Interviewer: The target is protein archease from Ictalurus punctatus.

Target sequence: MNDRELDLTEAQKAIKAKYPAINKKYEYLDHTADVQLHSWGDTLEEAFEQCAMAMFGYMTDTETVEPIDTIEIESEGDDLESLLFHFLDDWLFKFSADAFFVPREVKVLQLDRMRFTIRSIGWGEEFNLAKHPQGTEVKAITYSAMQICDKEKPEIFAIIDI

Starting minibinder sequence: QRFRITRAQRRELEKLIRQFIDSLRKLVKILIRRGGDSEVAIQNFIYFLRVTIYHFIHRVRRVLGL

Designer: Every structure and binding outcome here comes from prediction, and none from measurement.

Interviewer: What happens with binder substitutions R to L at position 34, T to P at position 52 and H to V at position 55?

Designer: They are expected to hurt badly. In the starting binder, R34 forms a salt bridge with target E126, T52 hydrogen-bonds to the backbone of target S96, and H55 rests against target F93. The variant has no reliable predicted placement. Proline may disrupt the second helix, though its effect isn't isolated.

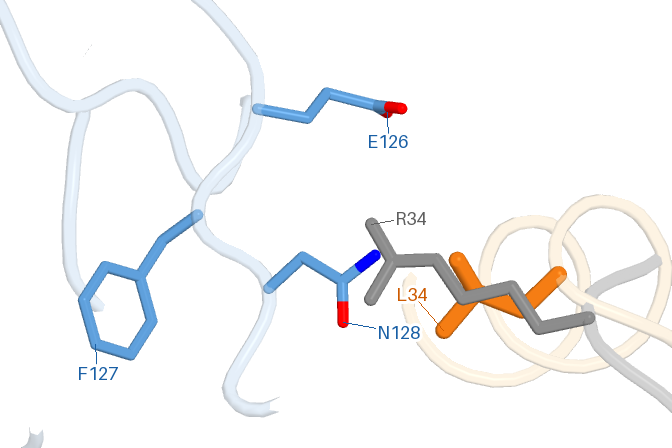
R to L at position 34, with the old side chain gray, the new one orange, and target E126, F127 and N128 blue. Throughout, dashed lines are the polar contacts of just the one model drawn; only those that persist from model to model count as bonds in the text.

Interviewer: And Y to F at position 47 alone?

Designer: It is expected to hurt, with some doubt, so the starting design remains the template. Either ring lies against target F95, F127, L129, Q134 and E137, so local contacts don't explain it. Elsewhere, binder R62 loses its salt bridge to target D89.

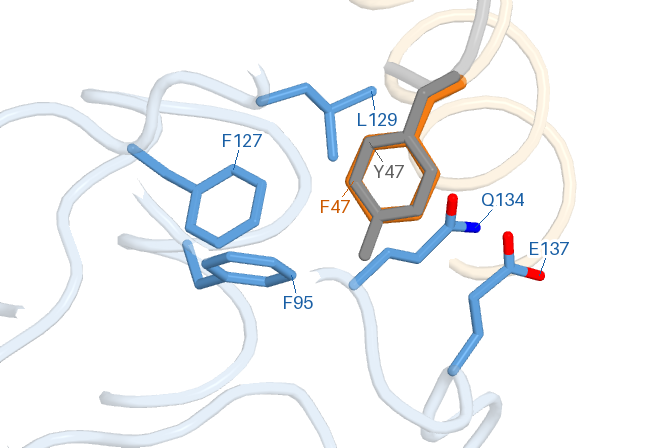
Y to F at position 47, among target F95, F127, L129, Q134 and E137.

Interviewer: What about S to Y at position 23, R to N at position 50 and H to K at position 55?

Designer: That set is expected to hurt greatly. Binder S23 normally sits against target A97, and R50 pairs with target E137. Tyrosine may be too bulky, and asparagine gives up the charge, but with no dependable model of this complex, these are guesses.

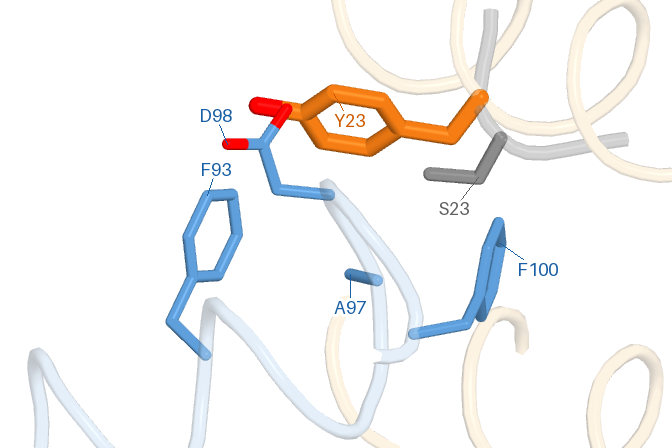
S to Y at position 23, near target F93, A97, D98 and F100.

Interviewer: How does V to E at position 40 fare?

Designer: Little change is expected, and the template stays. Both side chains lean on target A130, which suggests this spot tolerates a charge.

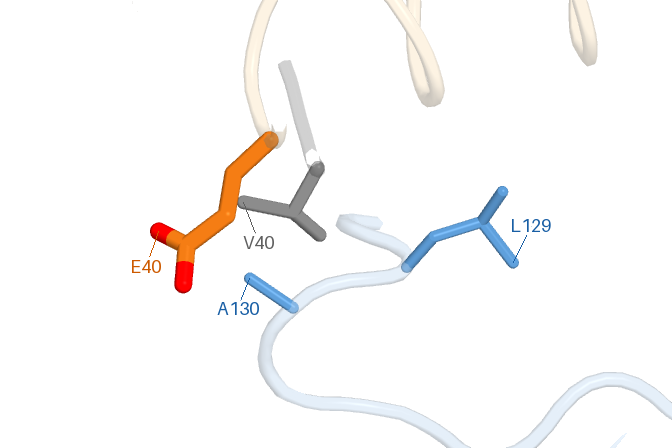
V to E at position 40, beside target L129 and A130.

Interviewer: Take Q to E at position 19, D to N at position 37 and R to Y at position 62.

Designer: Together they are expected to hurt. Binder position 19 still meets target F93, and loop position 37 has no lasting contact either way. Y62 stays against target F85 but trades a salt bridge with target D89 for a hydrogen bond to H86, possibly a poor exchange.

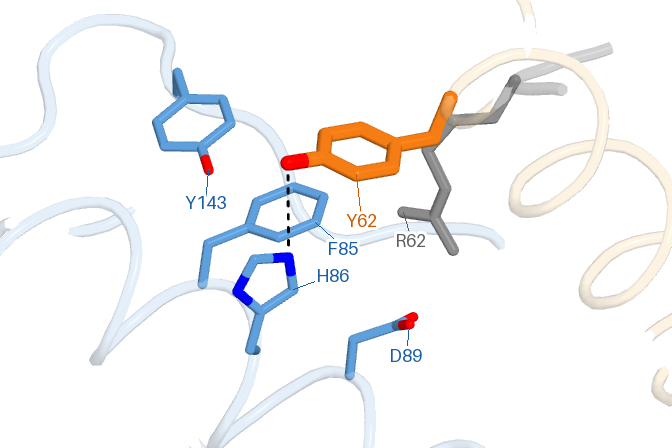
R to Y at position 62, with target F85, H86, D89 and Y143.

Interviewer: What of S to G at position 23, V to E at position 40 and Q to A at position 43?

Designer: This variant is expected to help, and becomes the template. G23 gives up serine's hydrogen bond to the backbone of target A97, E40 keeps target A130, and position 43 still only grazes target L129. Binder R59 gains a hydrogen bond to the backbone of target D89. Smaller side chains may let the helices settle differently, but no single substitution can take the credit.

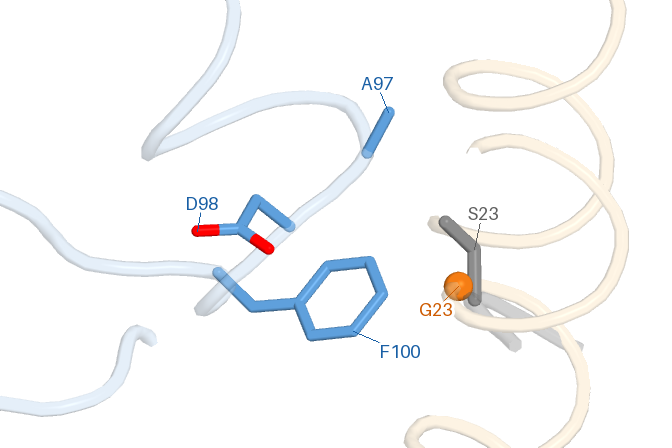
S to G at position 23, near target A97, D98 and F100.

Interviewer: On that template, what about Q to E at position 19, Y to F at position 47 and R to K at position 50?

Designer: The combination is expected to hurt. The substituted sites offer little explanation: E19 keeps target F93, F47 adds target F95 and E137, and K50 preserves the salt bridge to E137. The cost may lie around target D89, which loses its salt bridge with binder R62 and its backbone hydrogen bond with binder R59.

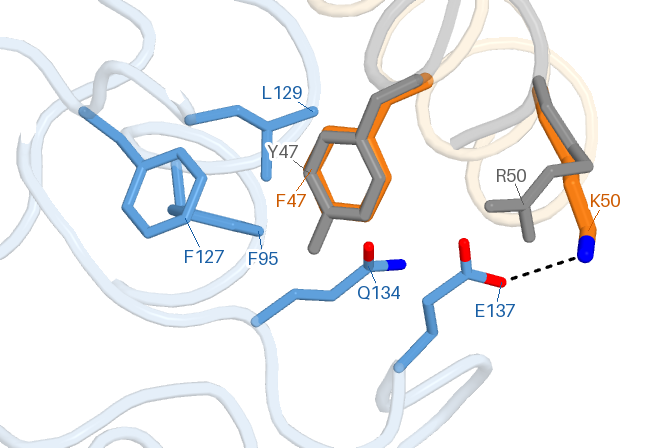
Y to F at position 47 and R to K at position 50, with target F95, F127 and E137.

Interviewer: And R to Y at position 50, H to K at position 58 and R to Y at position 62?

Designer: The prediction is about even, so the template stands. The tyrosines give up salt bridges to target E137 and D89. However, binder K58 leaves target A140 to pair with D89 and hydrogen-bond to the backbone of target K139, which may compensate.

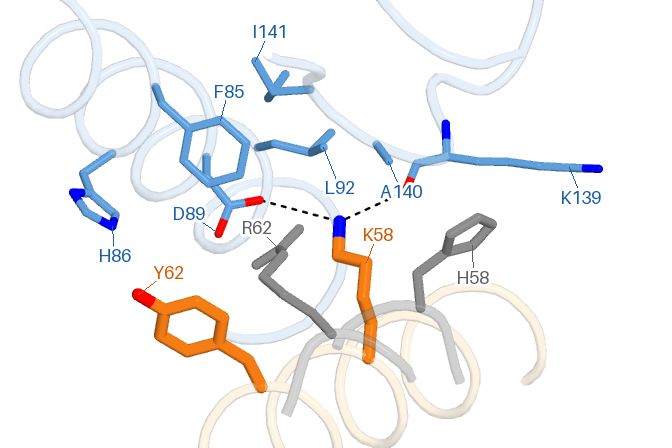
H to K at position 58 and R to Y at position 62, with target H86, D89, K139 and A140.

Interviewer: How about G to S at position 23, R to Q at position 34 and Y to F at position 47?

Designer: These are expected to hurt. S23 recovers its hydrogen bond to target A97, and F47 adds contact with target F95 and E137. Yet the shorter, neutral Q34 loses arginine's salt bridge to target E126 and hydrogen bonds to F127 and N128. That loss may contribute, as may reversing the glycine.

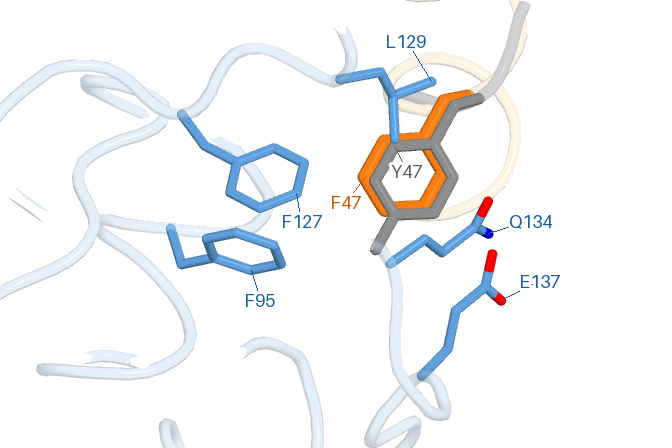
Y to F at position 47, beside target F95, F127, L129, Q134 and E137.

Interviewer: What follows from Q to V at position 19, V to K at position 51 and R to L at position 59?

Designer: They are expected to hurt severely. V19 and L59 both retain target F93, but leucine cannot keep arginine's salt bridge to target D89. Binder K51 pairs with target E137 while binder R50 loses that pairing, so the new charge seems merely to displace an existing partner.

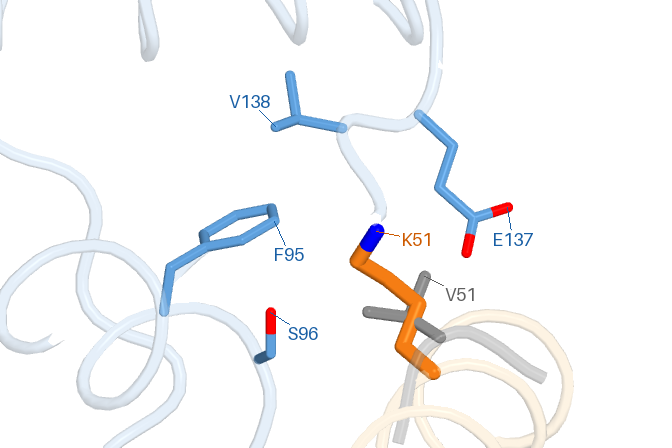
V to K at position 51, with target F95, S96, E137 and V138.

Interviewer: Consider I to L at position 30, R to Q at position 34 and T to I at position 52.

Designer: This is expected to make no real difference, and isn't kept. L30 holds target F100 but leaves E126, Q34 again loses arginine's polar contacts, and I52 touches target A97 without bonding to S96. The contacts don't explain the tie, but R34 appears replaceable in some combinations.

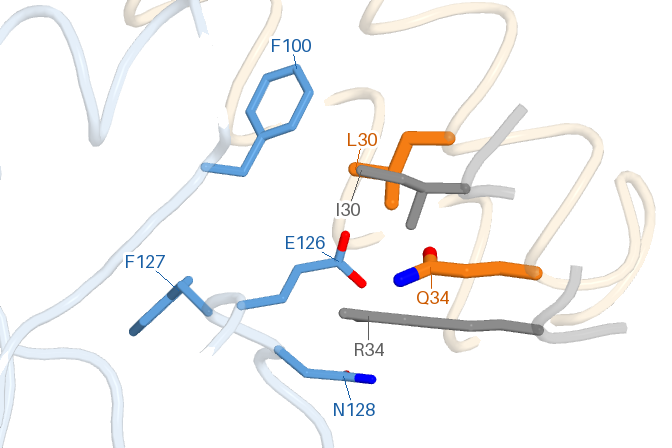
R to Q at position 34 and I to L at position 30, near target F100, E126 and N128.

Interviewer: What about I to R at position 30, T to N at position 52 and Y to D at position 54?

Designer: These are expected to help, and all enter the template. R30 keeps isoleucine's contact with target F100, adding a salt bridge to target E126 and taking over binder R34's hydrogen bond to the backbone of target F127. Arginine's long stem and charged tip plausibly suit this mixed patch, though its contribution isn't isolated. N52 preserves threonine's contacts, while D54 settles against target E137 despite their like charges.

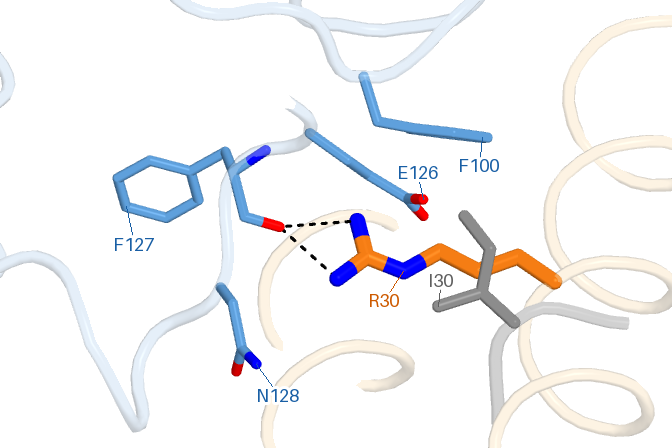
I to R at position 30, with target F100, E126, F127 and N128.

Interviewer: And Y to F at position 47 alone, on this template?

Designer: Here it is expected to help, and it is carried forward. Without its hydroxyl, the ring still sits against target F95, F127, L129 and Q134. Binder V51 gains contact with target F95 and binder H55 hydrogen-bonds to target D89, while binder N52 loses its bond to target S96. Since the same substitution probably hurts the starting design, its value seems to depend on its surroundings.

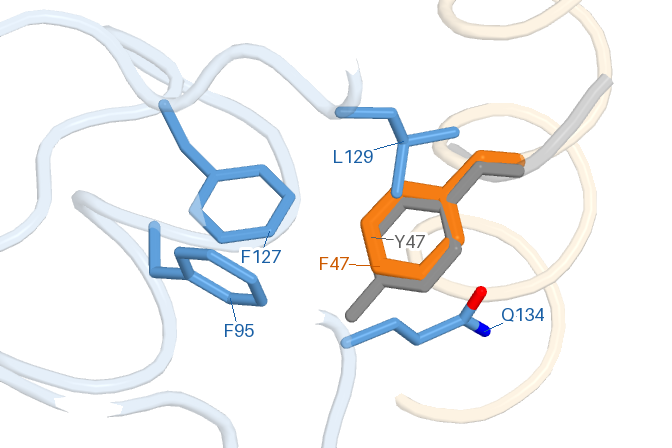
Y to F at position 47, among target F95, F127, L129 and Q134.

Interviewer: How do R to L at position 30, V to F at position 51 and N to I at position 52 compare?

Designer: They are expected to hurt a great deal. L30 keeps target F100 but loses the polar links to E126 and F127. F51 reaches target M59, and I52 rests on target A97. The extra hydrophobic contact apparently doesn't repay the loss, and the large ring may crowd the interface.

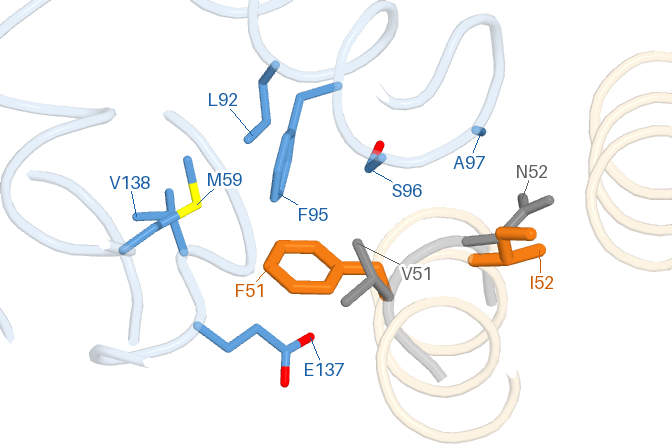
V to F at position 51 and N to I at position 52, with target M59, F95, S96 and A97.

Interviewer: What of G to Y at position 23, E to S at position 40 and H to R at position 58?

Designer: This variant is expected to hurt sharply. Y23 lies against target F93 and A97, while binder Q19 loses F93, perhaps displaced by the ring. S40 drops the hydrogen bond to target N128. R58 makes a salt bridge with target D161 but gives up histidine's fit against K139 and A140.

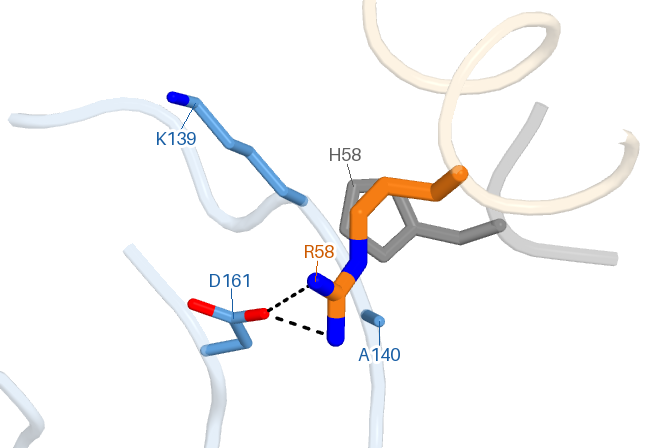
H to R at position 58, beside target K139, A140 and D161.

Interviewer: And E to Q at position 40, N to H at position 52 and R to W at position 62?

Designer: Those are expected to hurt. H52 meets target A97, and W62 touches target Y143 as well as F85. Against that, Q40 lacks the hydrogen bond to target N128, and binder H55 loses its packing against target S96. These losses may outweigh what the rings add.

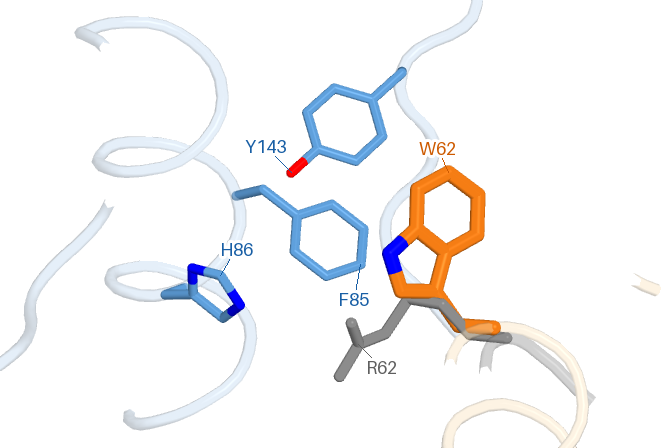
R to W at position 62, with target F85, H86 and Y143.

Interviewer: What does R to K at position 50 do by itself?

Designer: It is expected to neither help nor hurt, so arginine stays. In this template R50 only brushes target E137. Lysine forms a salt bridge there but also approaches the positive target K139, so attraction and repulsion may cancel.

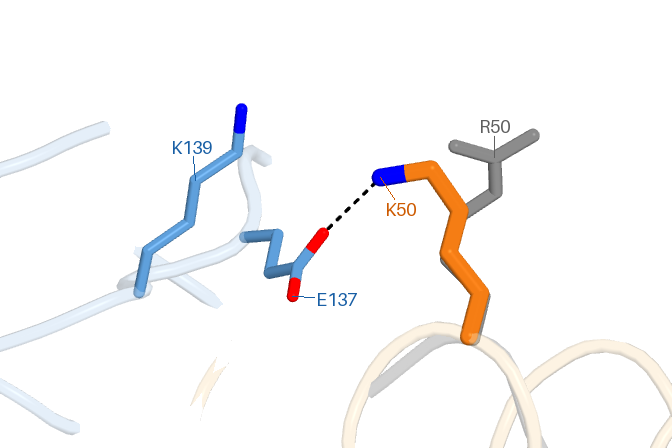
R to K at position 50, near target E137 and K139.

Interviewer: Take Q to V at position 19, R to N at position 33 and N to V at position 52.

Designer: The set is expected to hurt heavily. V19 keeps target F93, and position 52 still skims target S96 and A97. The clearest local loss is binder R33's salt bridge to target E126, which asparagine cannot replace. Valine also tends to suit helices poorly, which could add to the cost.

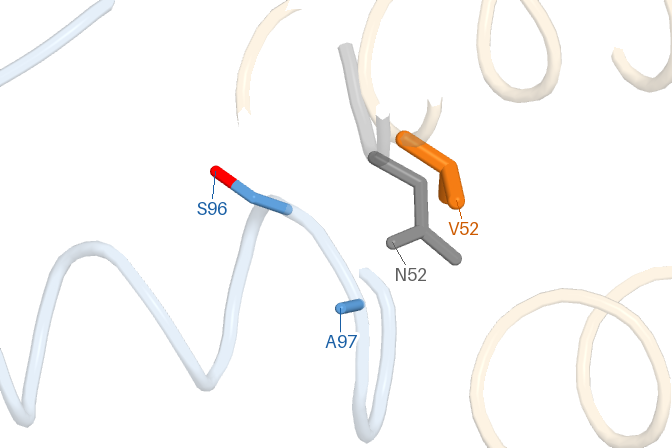
N to V at position 52, beside target S96 and A97.

Interviewer: How about R to I at position 30, A to Q at position 43 and D to Y at position 54?

Designer: Restoring these starting residues is expected to hurt greatly. I30 still touches target F100 and E126, but without the salt bridge or the bond to the backbone of target F127, which binder R34 regains. Y54 keeps target K139 but leaves E137, and Q43 hardly reaches target L129. This fits a useful role for R30 or D54 without separating them.

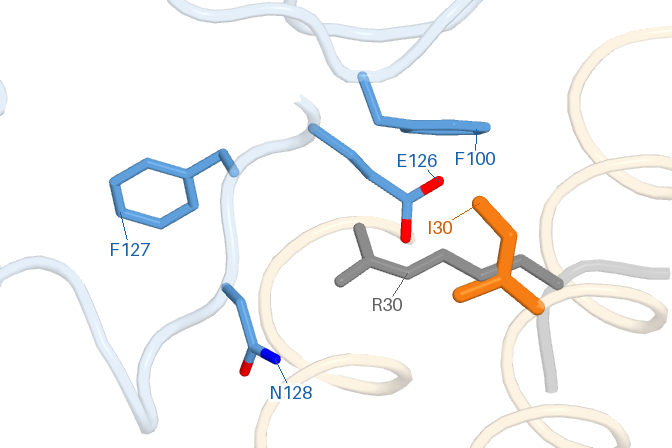
R to I at position 30, with target F100, E126, F127 and N128.

Interviewer: Which design comes out best overall?

Designer: It is the template carrying G23, R30, E40, A43, F47, N52 and D54. It is predicted to bind far better than the start, and its interface is modelled with confidence.

Final sequence: QRFRITRAQRRELEKLIRQFIDGLRKLVKRLIRRGGDSEEAIANFIFFLRVNIDHFIHRVRRVLGL

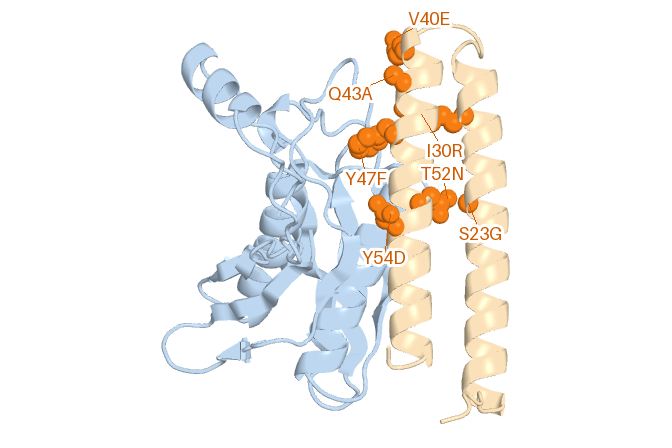
The final complex, with the target pale blue, the binder pale orange and side chains that differ from the start as orange spheres.

Interviewer: So what does this target want from a binder?

Designer: The predictions favor a hydrophobic center, with binder L27, F47, F48 and V51 covering target F95, F100, F127 and L129. Phenylalanine's advantage at position 47 appears only in the later template.

Around that center, they favor long, positive side chains facing the target's acids: binder K26 at target D98, binder R30, R33 and R34 at target E126, and binder R59 at target D89. Polar residues combine close fit with hydrogen bonds. Binder E40 and N44 engage target N128, binder H55 bonds to target D89 and S96, and binder H58 reaches target D161. Position 50 accepts arginine or lysine.

They also favor keeping position 23 small and position 51 compact and nonpolar. Things to avoid include proline in the second helix, giving up the salt bridges at positions 30, 33 or 59, and adding large rings just to gain contact. Those cautions come from variants with several substitutions, so each remains an inference.